# Antibody Fv variants against malonate decarboxylase acyl carrier protein

The target was bacterial malonate decarboxylase acyl carrier protein.

Target sequence: METLRFRFDGRQALPAGEHHALVGVVASGNLEVLLERLPLDGAMEIHIVTAARGFGEIWQAVLGDFAARHPLRDLRISINDVGATPAVVSLRLSQALEALQESAP

Starting heavy chain (HC) and light chain (LC), each numbered sequentially: VH: EVQLLESGGGLVQPGGSLRLSCAASGFTFSDNTMSWVRQAPGKGLEWVSSIEDDDGSTYYADSVKGRFTISRDNSKNTLYLQMNSLRAEDTAVYYCARFDDSDVEEPDDAGVWGQGTTVTVSS VL: QAVLTQPASLSASPGASASLTCTLRSGTIVGFRIIYWYQQKPGSPPQYLLRYLNDEYKQQGSGVPSRFSGSKDASANAGILLISGLQSEDEADYYCMIPNFDGDVFGGGTKLTVL

Predicted structure:
Amino acid sequence: METLRFRFDGRQALPAGEHHALVGVVASGNLEVLLERLPLDGAMEIHIVTAARGFGEIWQAVLGDFAARHPLRDLRISINDVGATPAVVSLRLSQALEALQESAP
Amino acid sequence: EVQLLESGGGLVQPGGSLRLSCAASGFTFSDNTMSWVRQAPGKGLEWVSSIEDDDGSTYYADSVKGRFTISRDNSKNTLYLQMNSLRAEDTAVYYCARFDDSDVEEPDDAGVWGQGTTVTVSS
Amino acid sequence: QAVLTQPASLSASPGASASLTCTLRSGTIVGFRIIYWYQQKPGSPPQYLLRYLNDEYKQQGSGVPSRFSGSKDASANAGILLISGLQSEDEADYYCMIPNFDGDVFGGGTKLTVL
Repeated sequence: METLRFRFDGRQALPAGEHHALVGVVASGNLEVLLERLPLDGAMEIHIVTAARGFGEIWQAVLGDFAARHPLRDLRISINDVGATPAVVSLRLSQALEALQESAP
Repeated sequence: EVQLLESGGGLVQPGGSLRLSCAASGFTFSDNTMSWVRQAPGKGLEWVSSIEDDDGSTYYADSVKGRFTISRDNSKNTLYLQMNSLRAEDTAVYYCARFDDSDVEEPDDAGVWGQGTTVTVSS
Repeated sequence: QAVLTQPASLSASPGASASLTCTLRSGTIVGFRIIYWYQQKPGSPPQYLLRYLNDEYKQQGSGVPSRFSGSKDASANAGILLISGLQSEDEADYYCMIPNFDGDVFGGGTKLTVL
């Protein structure tokens, strides 16, 4: 179990929507993702607790790709990873971003 | 056996400097984030600084930014804390610590602390 | 930034249980932080007890008795150290810690007295 931290400079404002979004589950082979709108001086901050060790390069590649496609500012991403694959990570991040942008009734 | 041993503490006047060292053994030092934590007499634990294993990124508590510099020499398995412009409130026991074990093959216990070295800043 | 609040003191009888809380400030959600716990006796360095993310991912320190356990109270946004079957040697200061983006954060500590 280890904690990883990533910071990317964002360029695009988050679309209007919810203040936070929570997707996924804390179960074997999956991950839980929380997105929060926060004043972070234009940054995207990512905090990861992962069950796997030694995958820092894979995390950097997956998160770098996500940040390049969505260079969003003032967004904190928190992840509890229970051994997810890169495809599951990318899927959960996309789902969370969609949920964050949904309008409340 | 995993061990951390601090040295370099002592008595110093305000405005002075000290360099602390922490000798590490029993684990792969270069694979681990290392930290300094201090404890003033009769007070709680205060995180001071950390240095990451991968890119050598450094982090500092606001109370020491600009005055303290953390560094490491992986070839000597040694962590350092350079303390400049010392103040009375820097008086404390300084601990070297590893909070997490990053060994991917045979993980050990997460937390390891040294015995501490005492820094006293007084006229 | 992040602040961890612990009660300054707690007393309990031998054989009873003690529940030590570590409350996270708003804006940091307890479910997404590993909570580390340390014991410190007078004149000694802190000693690692355990860390707790959830029931799937937790670690007991080597040689730490099973009567020490970690948990969380989501409604209070708090980590919890439970010590059951209290013994006189459990009298100590207890600190929680979380890794955070701006650095690591310790709680103020709880002095546990066993009377």

Structures were predicted and binding effects scored by a model; nothing was measured.

## Mutant 1

Aspartate went in place of LC Phe101, which lay against target Arg5, Phe6, Arg7 and Glu45. The mutant ranked lower than the starting template. No reliable pose emerged, but losing the ring and adding negative charge near target Glu45 were plausible costs.

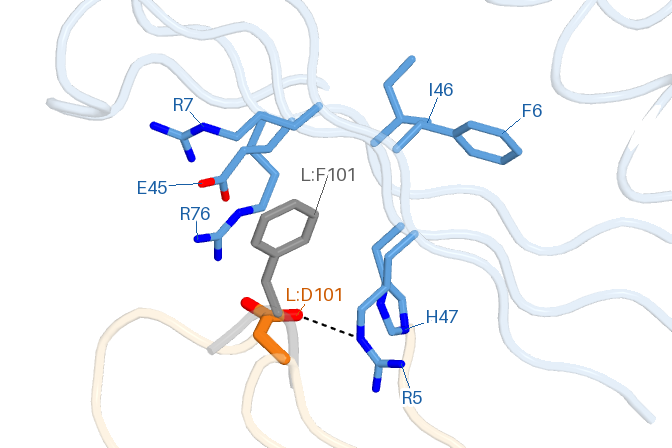
Aspartate (orange) in place of LC Phe101 (gray), with target residues including Arg5, Phe6, Arg7 and Glu45 in blue. The close-ups each come from a single predicted structure, whose polar contacts are dashed; the discussion ignores those that don't recur across predictions.

## Mutant 2

The edit was serine in place of LC Arg33, which touched target His47 and sat near the similarly charged target Arg76. By the score, it was far inferior. The pose was uncertain; perhaps packing on target His47 mattered more than relieving repulsion.

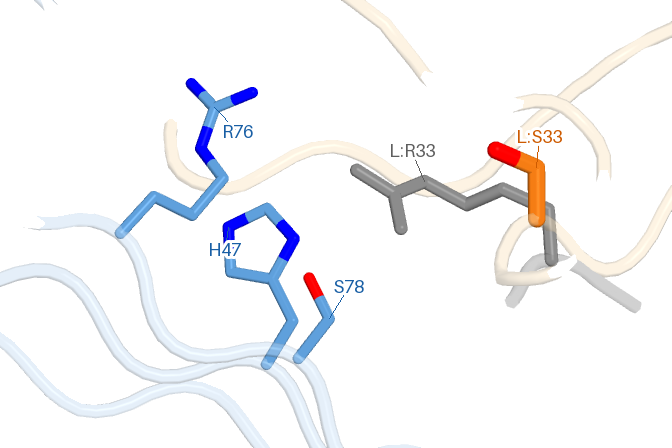
Serine in place of LC Arg33, with target His47, Arg76 and Ser78.

## Mutant 3

Tyrosine was tried in place of HC Asp101, whose backbone hydrogen-bonded to target Arg53. This mutant ranked far lower. It could not be placed confidently, though a bulky, neutral ring may have suited the arginine's surroundings less than an acid.

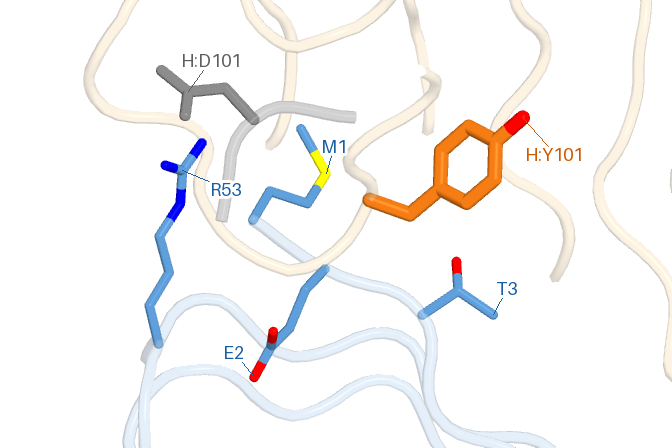
Tyrosine in place of HC Asp101, overlaid on the template's pose, with target Met1, Glu2, Thr3 and Arg53.

## Mutant 4

Glutamate went in place of HC Asp101, the same backbone partner of target Arg53. Superior by the score, this became the template. The backbone bond persisted, HC Glu106 and Asp108 also engaged target Arg53, and HC Asp108 bonded to the backbone of target Met1, while LC Arg51 lost its packing there. Keeping the charge on a longer side chain may have let the loop settle more favorably.

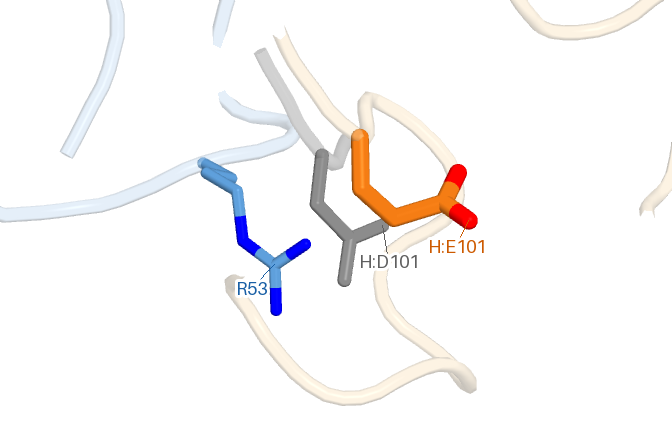
Glutamate in place of HC Asp101, with target Arg53.

## Mutant 5

Serine in place of HC Val104 accompanied leucine in place of LC Phe32. The valine had touched target Arg53, and the phenylalanine had covered a strand surface including target Leu22, Leu34 and Ile79. The pair ranked far lower. Lost hydrophobic packing was a possible cause, but there was no dependable pose and neither edit was isolated.

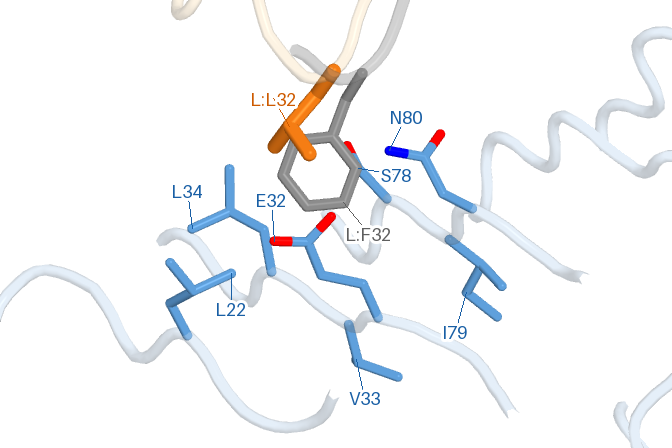
Leucine in place of LC Phe32, overlaid on the template's pose, with target Leu22, Leu34, Ile79 and neighbors.

## Mutant 6

Leucine was put in place of LC Phe101, which in this template rested on target Glu45. The result was far inferior by the score. Its pose was unresolved, but with aspartate also ranking lower, the position seemed to need the flat ring rather than hydrophobicity alone.

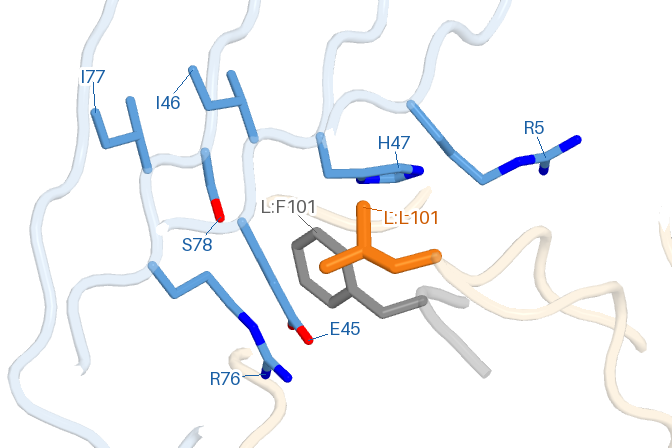
Leucine in place of LC Phe101, with target Arg5, Glu45, His47 and Arg76.

## Mutant 7

This mutant carried alanine in place of LC Pro99, which grazed target Thr3 and His47, and tyrosine in place of LC Phe101, beside target Glu45. It ranked far below the template. The alanine made only faint contact, while the tyrosine packed against target Glu45, His47 and Arg76 and hydrogen-bonded to Arg76 and Ser78. HC Glu101 gained a salt bridge to target Arg53, but its loop lost hydrogen bonds to target Arg53 and Met1. Either edit may have shifted the binder at that loop's expense.

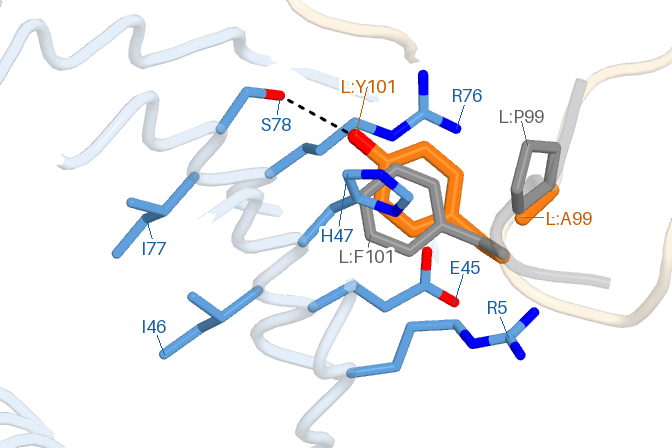
Tyrosine in place of LC Phe101 and alanine in place of LC Pro99, with target Arg5, Glu45, His47, Arg76 and Ser78.

## Mutant 8

Asparagine went in place of LC Gly27, which only brushed target Glu36. The mutant ranked higher and was carried forward. The asparagine touched target Leu38 and hydrogen-bonded to target Arg76 through both backbone and side chain, probably anchoring its loop.

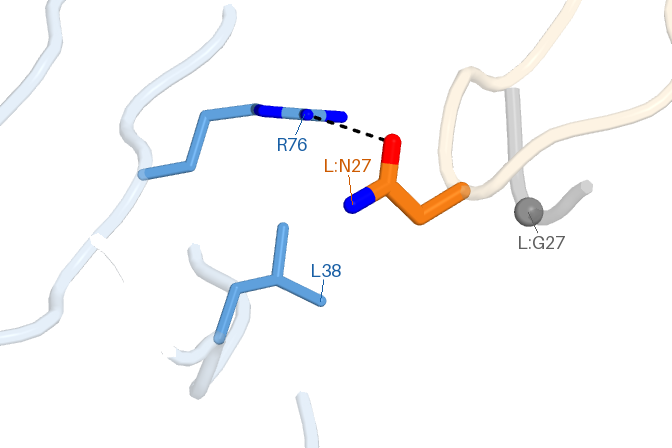
Asparagine in place of LC Gly27, with target Leu38 and Arg76.

## Mutant 9

Histidine was tried in place of LC Arg33, still against target His47 and near target Arg76. It proved inferior by the score. Histidine kept the packing without the charge conflict, yet despite some new contacts elsewhere, HC Asp103, Glu106 and Asp108 lost their hydrogen bonds to the target. Arginine's length may have helped maintain the overall orientation.

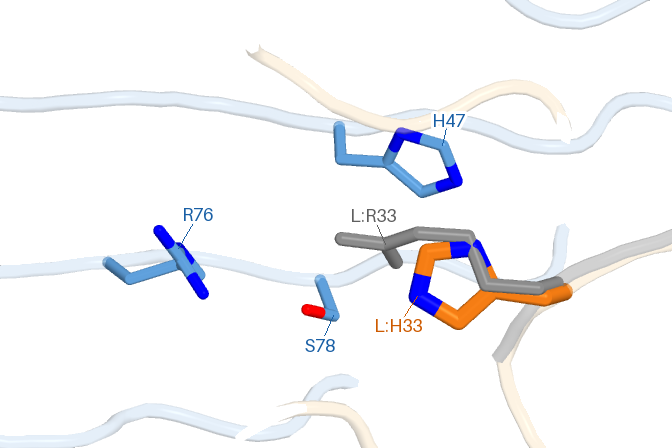
Histidine in place of LC Arg33, with target His47, Arg76 and Ser78.

## Mutant 10

The edits were aspartate in place of HC Glu106, whose backbone bonded to target Arg53, and isoleucine in place of LC Phe32, on the patch around target Leu34. Together they ranked far lower. No trustworthy pose resulted. As in mutant 5, loss of the ring was suspect, but the HC edit could have contributed.

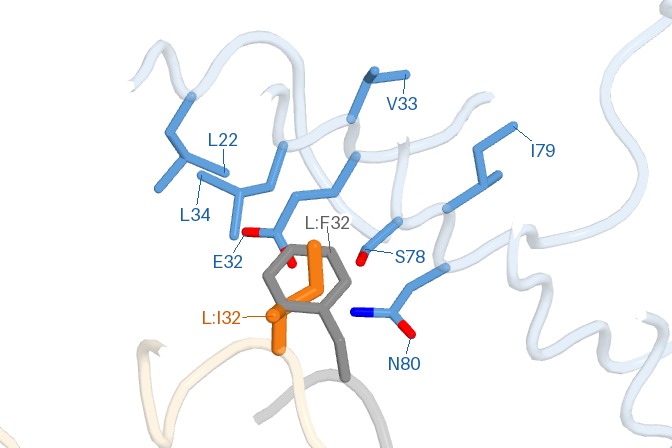
Isoleucine in place of LC Phe32, with target Leu22, Leu34, Ile79 and neighbors.

## Mutant 11

Isoleucine went in place of LC Thr28 and leucine in place of LC Glu56; the old residues had skimmed target Arg76 and Val26, respectively. The pair was superior by the score, and both edits were kept. Their contacts stayed marginal and LC Asn27 lost its packing on target Leu38, so the contacts did not explain the gain.

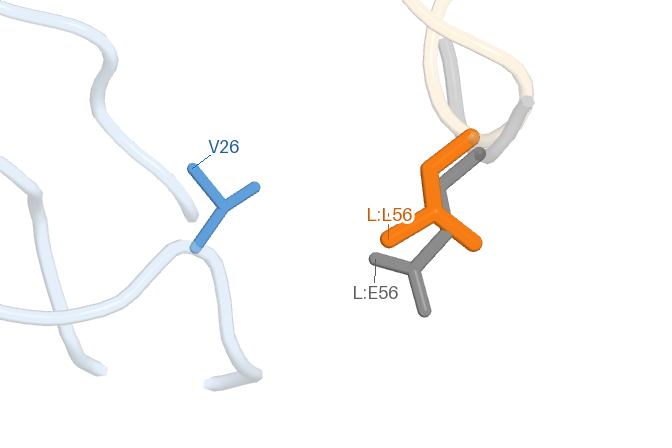
Leucine in place of LC Glu56, with target Val26.

## Mutant 12

Methionine was put in place of LC Ile29, which leaned on target Leu34. The ranking was essentially unchanged, and the template stayed. Methionine made the same contact, suggesting that either hydrophobic side chain sufficed.

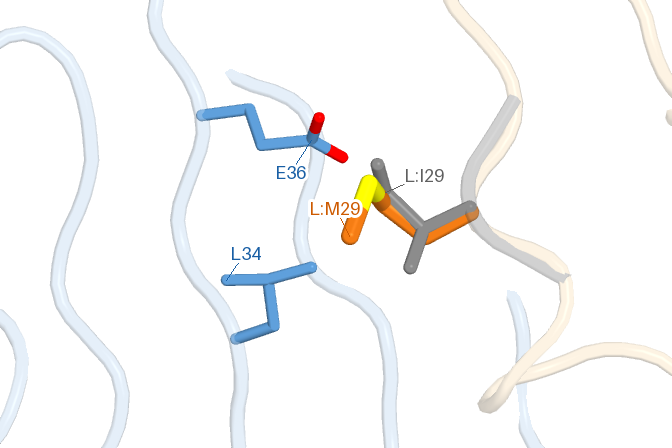
Methionine in place of LC Ile29, with target Leu34 and Glu36.

## Mutant 13

The edit was leucine in place of LC Tyr57, which contacted target Met1, Ala51 and Val82. This ranked higher and became the template. Leucine kept those partners and added target Asn80, while LC Phe32 regained target Val33. A smaller aliphatic group may have fitted this largely nonpolar site more closely.

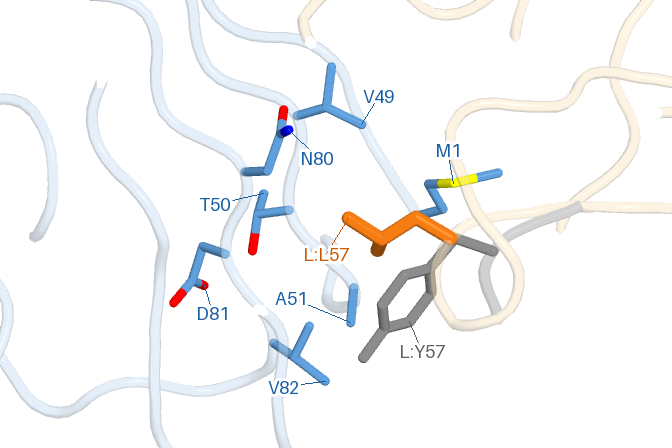
Leucine in place of LC Tyr57, with target Met1, Ala51, Asn80 and Val82.

## Mutant 14

Arginine went in place of HC Ser102, which had no consistent target contact, and alanine in place of LC Ile34, which touched target Met1 and Val49. By the score the mutant was superior, and both edits were retained. The arginine lightly met target Glu2, Thr3, Leu4 and Arg53, and the alanine kept only target Val49. Extra room for target Met1 or attraction to target Glu2 might have helped, but the edits were not tested separately.

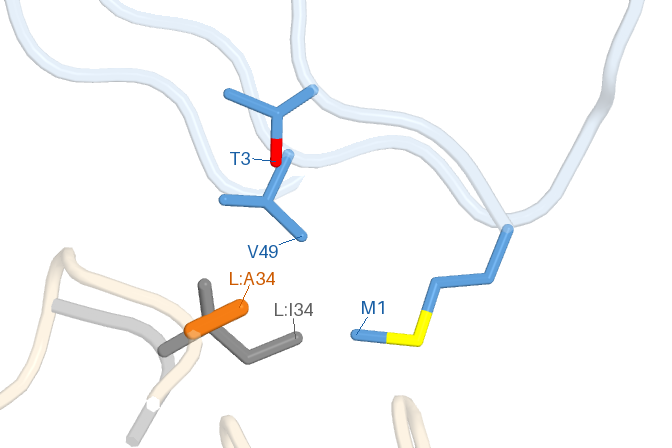
Alanine in place of LC Ile34, with target Met1, Thr3 and Val49.

## Final design and target preferences

Mutant 14 was the best overall, ranking far higher than the start, with a confidently predicted interface. It carried HC Glu101 and Arg102, and LC Asn27, Ile28, Ala34, Leu56 and Leu57.

Final sequence: VH: EVQLLESGGGLVQPGGSLRLSCAASGFTFSDNTMSWVRQAPGKGLEWVSSIEDDDGSTYYADSVKGRFTISRDNSKNTLYLQMNSLRAEDTAVYYCARFDERDVEEPDDAGVWGQGTTVTVSS VL: QAVLTQPASLSASPGASASLTCTLRSNIIVGFRAIYWYQQKPGSPPQYLLRYLNDLLKQQGSGVPSRFSGSKDASANAGILLISGLQSEDEADYYCMIPNFDGDVFGGGTKLTVL

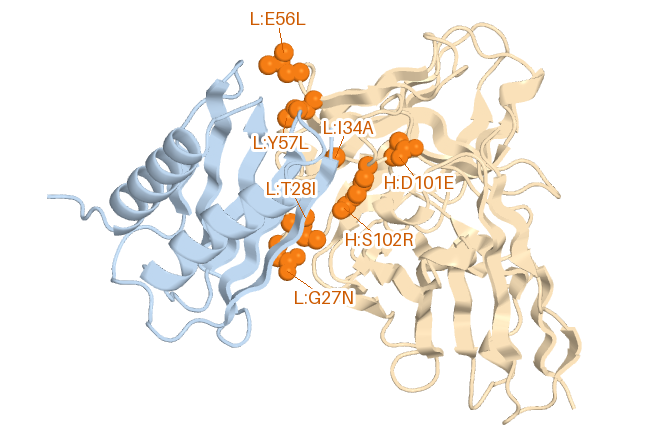
The final complex, with the target pale blue, the binder pale orange and side chains differing from the start as orange spheres.

The predictions favored an acidic HC loop around target Arg53, with backbone hydrogen bonds from HC Glu101, Asp103 and Glu106 and a salt bridge from HC Asp108. Across the target's strands, they favored LC Phe32 on the patch around target Leu34, LC Phe101 beside target Glu45, and LC Arg33 against target His47 despite the nearby positive charge. Polar LC Asn27 suited target Arg76, aliphatic LC Leu57 suited target Ala51 and Val82, and LC position 29 accepted isoleucine or methionine. They disfavored tyrosine at HC position 101, shorter replacements for LC Arg33, and every mutant lacking either LC phenylalanine, although LC Phe32 was only ever changed alongside another edit.